Biochemist: An exposed phenylalanine sits among the charged loops of our target, a pentapeptide repeat-containing protein from Bacillota.

The target sequence is: MIRIESHIEPTILDISSLVGAKLDNLYLHRAILIGQNLQNASLIKTDLRGAELDSANLSNTDLSESSLIVAFIENANLSNARLVNARLIGACLNNANLEYADLTGADIGGTNFKGAKLFGAKLLCHRINEAIFEGTYFDEYTKWPQEFDPISKGAILVDKKQINK

The starting nanobody is: QVQLVESGGGLVQPGGSLRLSCAASGSISGLEGIGWYRQAPGEQRESVASMMLFGRLDYADSVKGRFTISRDNAKNTVALQMNSLKPEDTAVYYCHAIEDLLRDFDEYWGQGTQVTVSS

Backbone model:
């Protein structure tokens, strides 16, 4: 049995681990999940508004259609996460690992990506000009919307051939 | 429903200061976030500064150290103090708010106030 604390109300789950858990359609508004391991979990349509996910492992999660509005996701691992049609309005993704993440159709209005790693990520999303990309890292495989210039927004193109040393 | 009205824009010389104010109908202490965006001529709207849950403050790097967002709950306003203004700061500045609803949210935008920095 797992208890997820929240600034609103706790959630009690009859499960032994968050890893690979089915957490779809849950009310996790302002949940406290700092440093938790949720890798491979399904969080489809889950309400995570204002949740504290700093340093959480969210690798390979399905966050499709979730609400992460004003969520705290600093230093989190979102590698290979599906964020398709997720709402990330005002979310803090500072220093997050978003390698190969899929943000297709997501709303990133006001989202902060400073220090985040977008290598291979899909950024075919809404309101990209309203997001903060200064100091964000990307590579040649990162997919951007047509006519968006990440370098003019302060993002940094990384040559992965130099990283392999 | 939240309605936002900006004020305090104007013409200023480089290096000058302006203070923008956003008056909100309803309590701004009940909002998930409130902040400022700007849109320069021929460009798309971009984030400038925001105040979010638990007092989190986000600033665009281009304004860090020069702009300060603050709240006055007694006046039900949010302000943007803009110091050391540059011509690149010339834009229409919009107040933006995110209201928490039971199972959803709303976003609100003001009509904007012009800031012009010229020599």
């Amino acid at each position: 049995m797992i208890r997820i604390e929240s600034h609103i109300e706790p959630t009690i789950l009859d499960i032994s681990s968050l890893v690979g858990a089915k957490l779809d359609n849950l009310y996790l508004h302002r949940a406290i999940l700092i440093g938790q391991n949720l890798q491979n979990a399904s969080l489809i349509k889950t309400d995570l508004r204002g949740a504290e996910l700093d340093s959480a492992n969210l690798s390979n999660t399905d966050l499709s259609e979730s609400s992460l509005i004003v969520a705290f996701i600093e230093n989190a691992n979102l590698s290979n996460a599906r964020l398709v049609n997720a709402r990330l309005i005002g979310a803090c993704l500072n220093n997050a690992n978003l390698e190969y993440a899929d943000l297709t159709g997501a709303d990133i209005g006001g989202t902060n990506f400073k220090g985040a790693k977008l290598f291979g990520a899909k950024l075919l999303c809404h309101r990209i000009n309203e997001a903060i990309f200064e100091g964000t890292y990307f590579d040649e495989y990162t997919k951007w919307p047509q006519e968006f210039d990440p370098i003019s927004k302060g993002a940094i193109l990384v040559d992965k051939k130099q990283i392999n040393k | 429903q939240v309605q936002l009205v900006e004020s305090g824009g104007g013409l200023v010389q480089p290096g000058g200061s302006l203070r923008l104010s956003c008056a909100a109908s309803g309590s701004i202490s009940g909002l998930e976030g409130i902040g400022w965006y700007r849109q320069a001529p021929g460009e798309q709207r971009e984030s400038v500064a925001s105040m979010m849950l638990f007092g989190r403050l986000d600033y665009a790097d281009s304004v860090k150290g020069r702009f300060t967002i603050s709240r006055d709950n007694a006046k039900n306003t949010v302000a943007l103090q803009m110091n050391s203004l540059k011509p690149e700061d010339t834009a229409v500045y919009y107040c933006h708010a995110i209201e928490d609803l039971l199972r959803d949210f709303d976003e609100y935008w003001g009509q904007g106030t012009q800031v012009t920095v010229s020599s």

Numbering each chain sequentially, without an antibody scheme, how do they meet?

Structural biologist: That phenylalanine, target F72, lies against the binder's CDR2 loop. CDR1 reaches target V70, while CDR3 meets target R49, R87 and the hydrophobic I69 and I89. These structures and all effects on binding are computed predictions, not measurements.

Biochemist: The first trial is F54V+R56T+F105Y. What do those binder residues touch?

Structural biologist: F54 meets target H7, E52 and F72; R56 meets target F72, G90 and C92; F105 covers target I69, R87 and I89. Predicted affinity falls sharply. No reliable pose emerges, so the cause stays open.

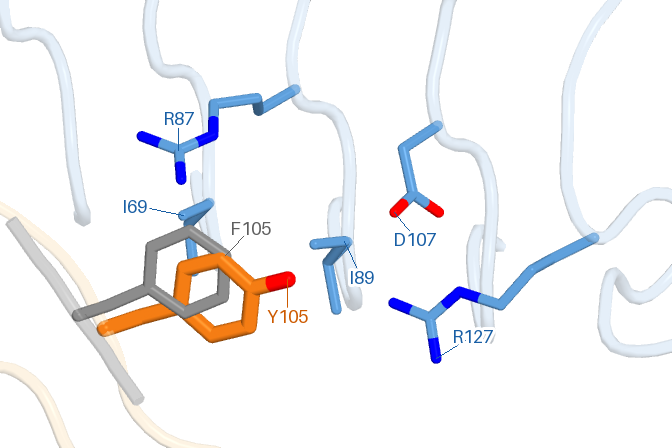
F105Y near target I69, R87 and I89, with the old side chain gray, the new one orange and target residues blue. Here and below, any dashes link polar atoms that lie close in one sampled model; the description keeps to bonds found in a majority of the models.

Biochemist: What about I98L+F105L?

Structural biologist: Binder I98 grazes target I69, V70 and I89, overlapping the patch under F105. The variant scores below the start. Its placement is uncertain, but keeping both positions hydrophobic is apparently not enough.

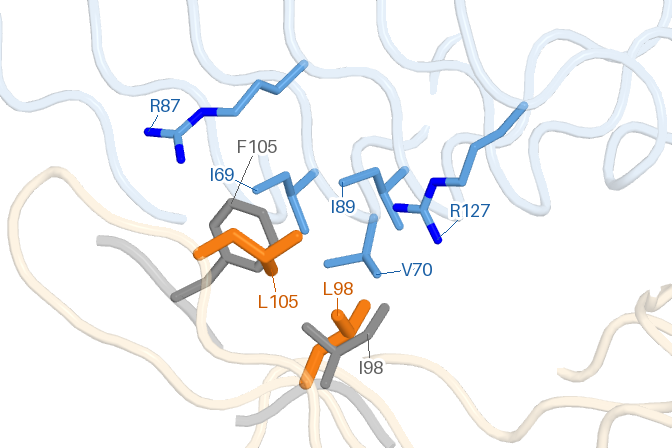
I98L+F105L beside target I69, V70, R87 and I89.

Biochemist: And R56L+D58H+D100Y?

Structural biologist: R56 hydrogen-bonds to the target's G90 backbone, D58 brushes target N112, and D100 forms a salt bridge with target R49. The predicted loss is large. Without a dependable pose, I can only suspect that losing those polar groups matters.

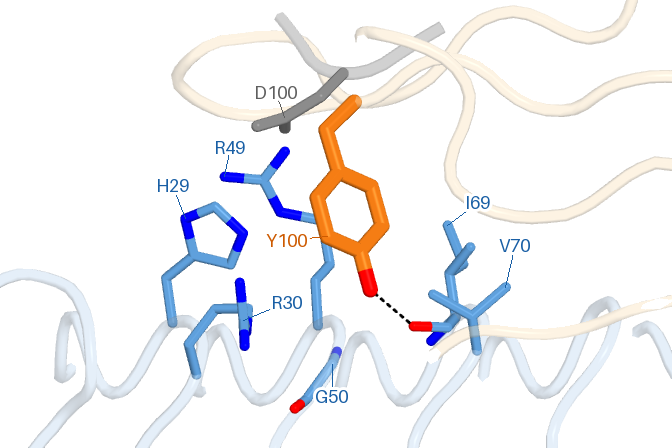
D100Y near target H29, R30 and R49.

Biochemist: How does L53V+D104V fare?

Structural biologist: L53 rests on target F72, while D104 bonds to target R49 through its backbone and pairs with target R87. Predicted affinity falls. Valine cannot form that salt bridge, though the geometry is too uncertain to assign blame.

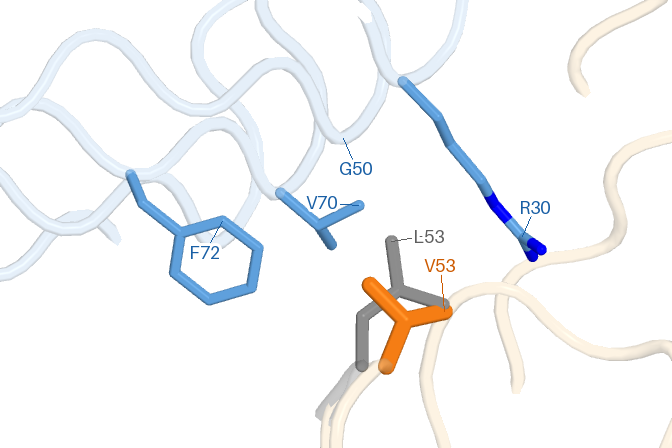
L53V beside target R30, G50, V70 and F72.

Biochemist: What happens with R56Y+D58L?

Structural biologist: R56 lies against target F72 and C92, and D58 just reaches target N112. This scores below the start. The complex is not placed convincingly, so contacts offer no explanation.

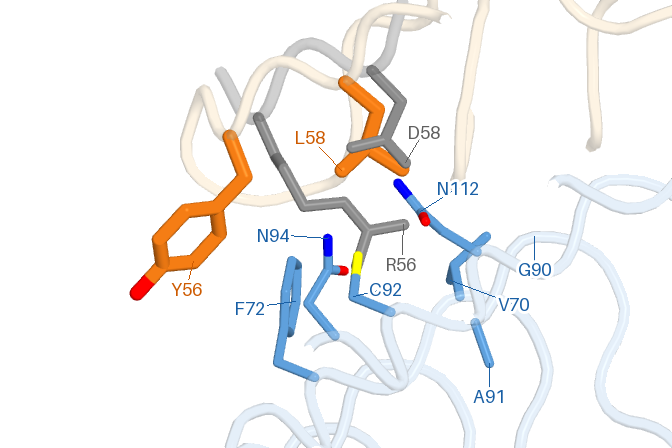
R56Y+D58L near target F72, G90, C92 and N112.

Biochemist: And R56K+I98P+F105H?

Structural biologist: R56 contacts the target's G90 backbone, while I98 and F105 share target I69 and I89. Predicted affinity drops steeply, leaving the start as the current lead. Proline might distort CDR3, but there is no trustworthy pose to check.

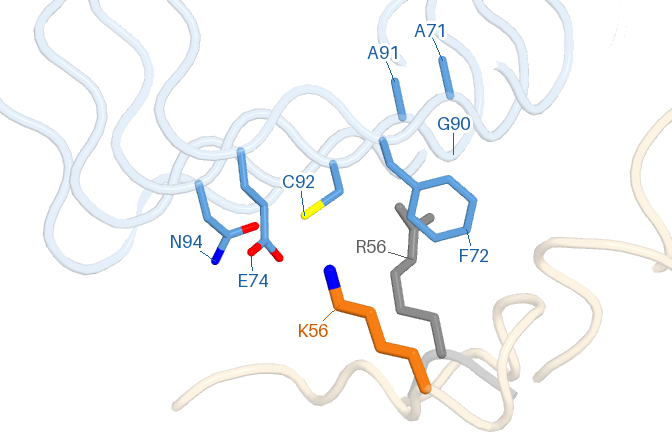
R56K, laid onto the earlier design's pose, near target F72, G90 and C92.

Biochemist: What does E32Q+M52K do?

Structural biologist: Both old residues touch target V70, and E32 also hydrogen-bonds to target H29 and pairs with target R30. The predicted gain is large, and this becomes the current lead. Q32 keeps only the V70 contact. K52 lies along target V70, F72 and C92 and hydrogen-bonds to the target's G90 backbone. Lysine plausibly suits this spot because its carbon chain covers hydrophobic surface while its amine reaches a carbonyl, though neither mutation is tested alone.

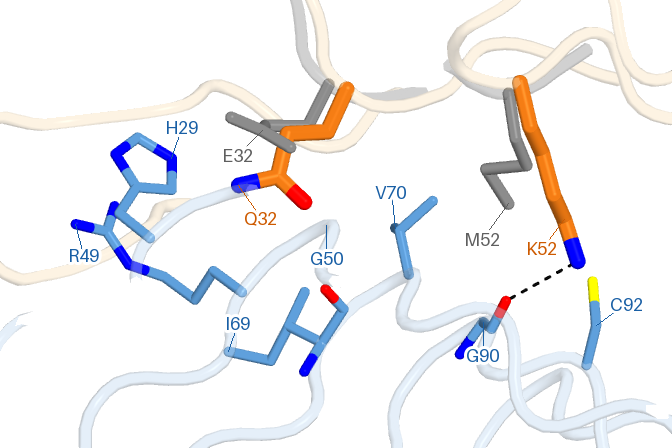
E32Q+M52K among target H29, V70, G90 and C92.

Biochemist: From that design, what about K52M+L101V+L102E?

Structural biologist: K52 holds the bond to target G90, and the backbones of L101 and L102 bond to target R49. The variant scores far below the current lead. M52 still touches target F72 and C92, but all those hydrogen bonds vanish. Either loop could account for the loss.

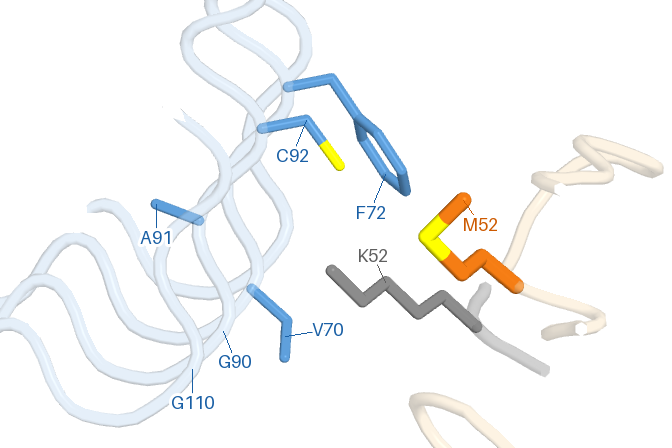
K52M beside target V70, F72, G90 and C92.

Biochemist: And K52T+D104Q?

Structural biologist: K52 spans target V70, F72, G90 and C92, and D104 pairs with target R87. Predicted affinity falls a long way. T52 only skims target F72, and Q104 keeps its backbone bond to target R49 but loses the salt bridge. Shorter reach and lost charge probably both contribute.

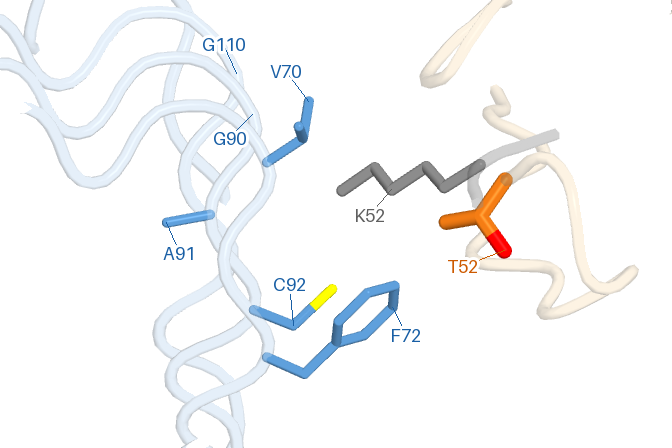
K52T near target V70, F72, G90 and C92.

Biochemist: What comes of D58R+F105L?

Structural biologist: D58 lightly contacts target C92 and N112, and F105 covers target I69, R87 and I89. There is a large predicted loss. R58 gains a salt bridge to target E74, but L105 retains only target I69, and binder R45 loses its bridge to target E130. The new ion pair seemingly cannot repay those losses.

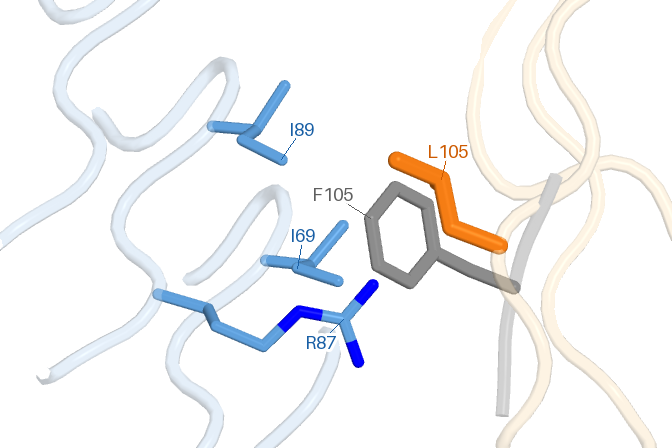
F105L beside target I69, R87 and I89.

Biochemist: How about K52R+F54E?

Structural biologist: K52 bonds to target G90, and F54 sits against target H7, E52 and F72. This scores below the current lead. R52 bonds to the backbones of target V70 and G90, but E54 keeps only target F72. Placing an acid near the target's E52 and D54 may be the problem, though arginine could share the blame.

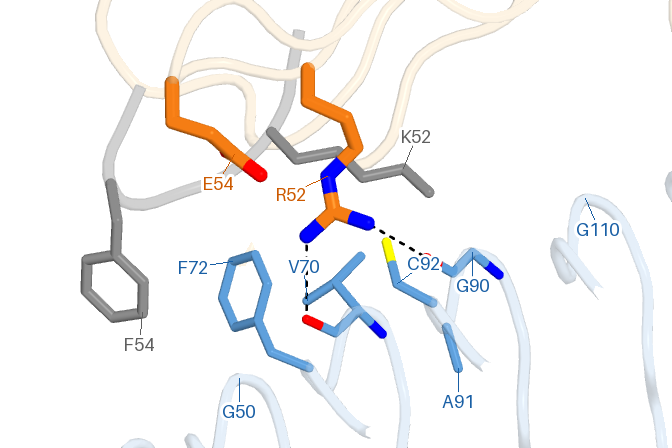
K52R+F54E near target G50, V70, F72 and G90.

Biochemist: And L53F+D104Q?

Structural biologist: L53 touches target R30 and F72, and D104 pairs with target R87. Predicted affinity falls. F53 adds target G50 and V70, but binder Q32 and K52 lose their hold on that valine, and the R87 bridge disappears. The larger ring may simply displace its neighbors.

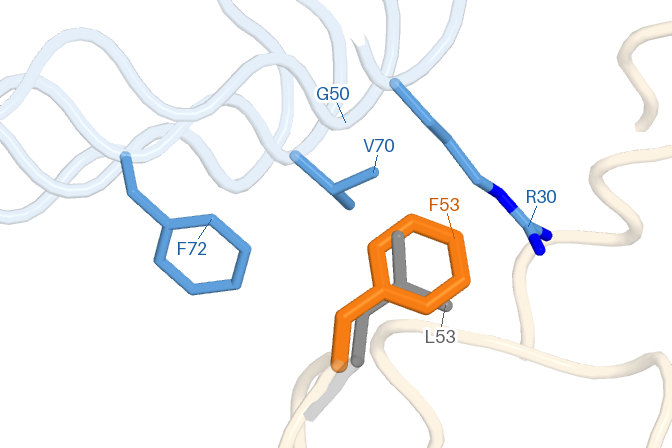
L53F among target R30, G50, V70 and F72.

Biochemist: What happens with F54R+D100Q?

Structural biologist: F54 meets target H7, E52 and F72. In the current lead, D100 hydrogen-bonds to target H29 and bridges target R30 and R49. The result is a predicted loss. R54 pairs with target E52 and D54 but leaves target H7, while Q100 holds only target R49, without a salt bridge. The new pairs may not replace the aspartate's network.

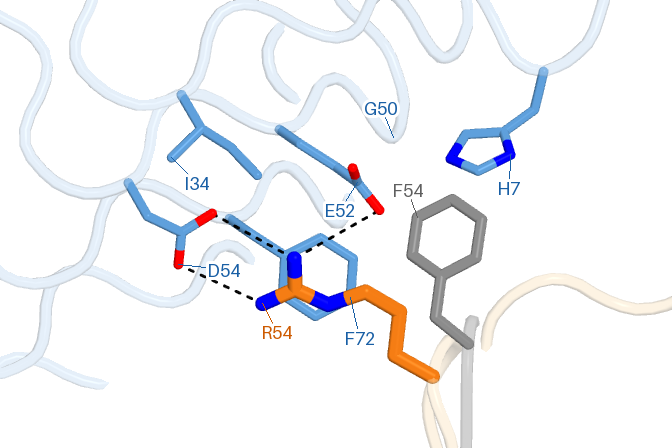
F54R near target H7, E52, D54 and F72.

Biochemist: And G30D+F54Y+F105H?

Structural biologist: G30 has no stable partner, F54 occupies that same patch, and F105 covers target I69, R87 and I89. Predicted affinity rises, so all three mutations carry forward. Y54 keeps the ring contacts and adds a hydrogen bond to the target's G50 backbone. D30 grazes target R30, and H105 has no persistent contact. CDR3 loses some backbone bonds to target R49, and binder D106 replaces D104 opposite target R87. Tyrosine's hydroxyl is a plausible contributor, but its effect is not isolated.

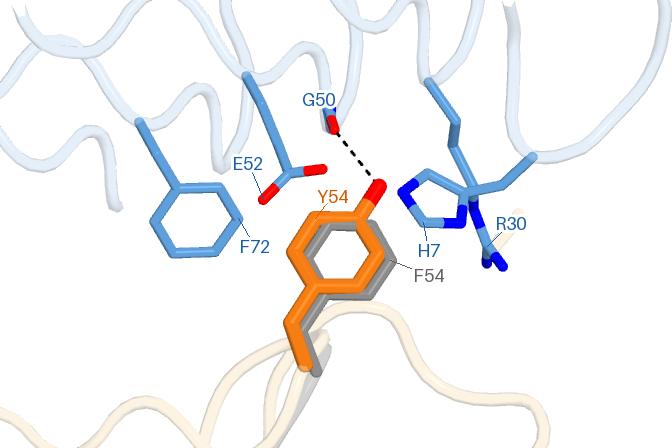
F54Y beside target H7, G50, E52 and F72.

Biochemist: What does Q32L+G33A do?

Structural biologist: Q32 rests on target V70, and G33 makes no lasting contact. The variant scores above the current lead and replaces it. L32 and A33 both touch target V70, and binder D104 regains its bonds to target R49 and R87. Surrounding a valine with nonpolar groups probably helps, and alanine may also steady the loop.

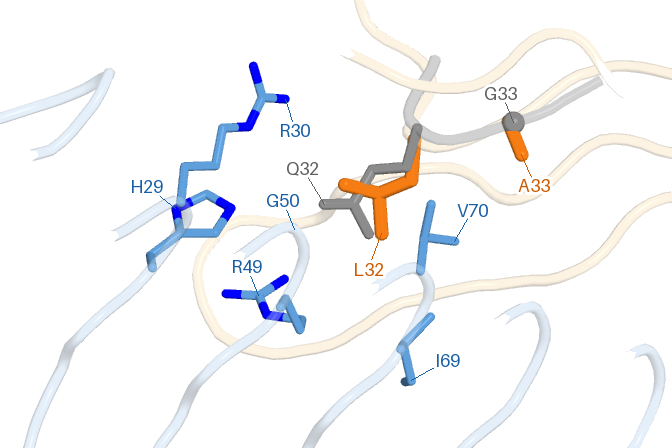
Q32L+G33A near target H29, R30, I69 and V70.

Biochemist: How does A33F+D58S fare?

Structural biologist: A33 sits against target V70, and D58 now hydrogen-bonds to target N112. Predicted affinity falls. F33 only brushes the valine, S58 has no steady partner, and binder R45 loses its bridge to target E130. The ring may fit poorly, or serine may be too short.

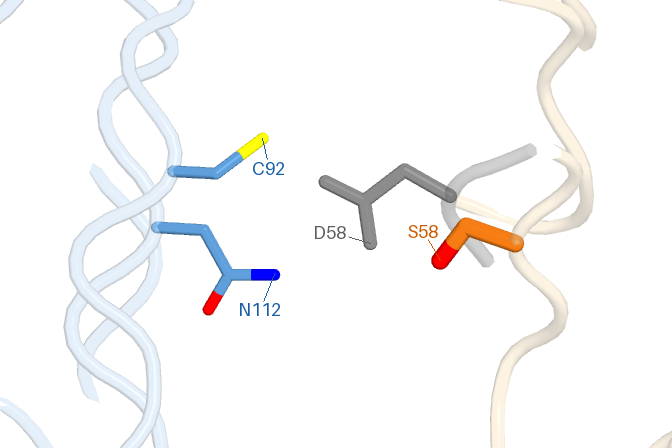
D58S near target C92 and N112.

Biochemist: And A33M+Y54P+D104Q?

Structural biologist: A33 touches target V70; Y54 engages target H7, G50, E52 and F72; D104 holds target R49 and R87. This scores below the current lead. M33 keeps the valine contact, but P54 and Q104 make only glancing ones, and binder L53 slips off target G50 and F72. Proline may reshape CDR2, compounding the lost salt bridge.

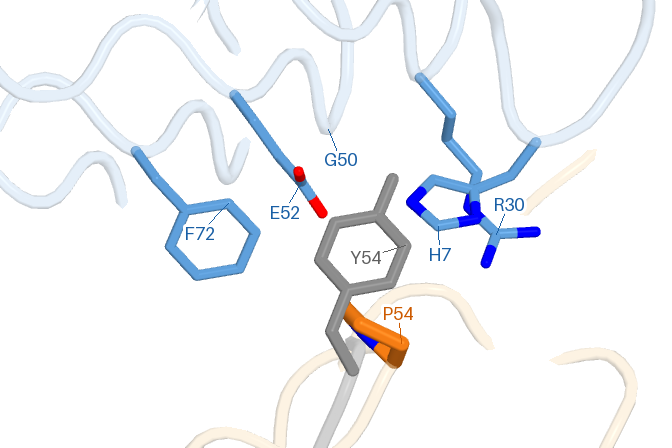
Y54P beside target H7, G50, E52 and F72.

Biochemist: Which design comes out best overall?

Structural biologist: The one carrying G30D+E32L+G33A+M52K+F54Y+F105H relative to the start. Its predicted affinity is far higher, and its interface is confidently modelled.

Its sequence is: QVQLVESGGGLVQPGGSLRLSCAASGSISDLLAIGWYRQAPGEQRESVASMKLYGRLDYADSVKGRFTISRDNAKNTVALQMNSLKPEDTAVYYCHAIEDLLRDHDEYWGQGTQVTVSS

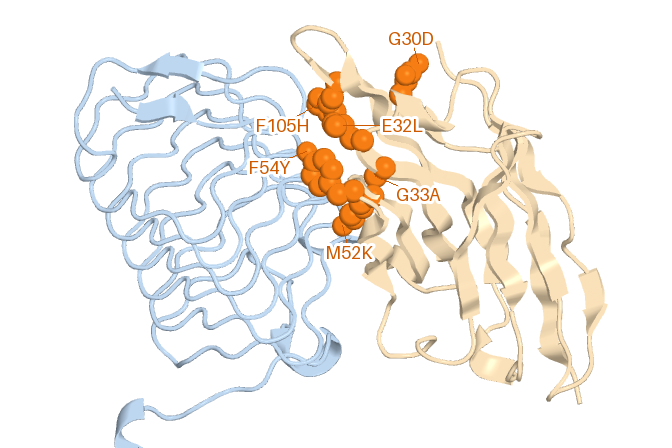
The whole final complex, with the target pale blue, the binder pale orange and side chains that differ from the start as orange spheres.

Biochemist: So what does this target want from a binder?

Structural biologist: The predictions favor covering target V70 and F72 while hydrogen-bonding to the nearby backbone. That means nonpolar L32 and small A33 against the valine, and L53 against the phenylalanine. Binder position 52 suits a long donor such as lysine, reaching target G90, and position 54 an aromatic ring with a hydroxyl, reaching target G50.

Around that center, they favor complementary charges: binder R56 opposite target E52 and D54, binder D100 opposite target R30 and R49, and binder D104 opposite target R87. In the best design, H105 lays a ring against target I69 and I89, D58 bonds to target N112, and framework R45 pairs with target E130.

They disfavor designs that shorten binder position 52 or remove its donor, drop the ring at 54 or 105, put bulk at 33, or neutralize D100 or D104. These preferences are inferred from combined mutations, but they suggest avoiding any new salt bridge that comes at the expense of established contacts.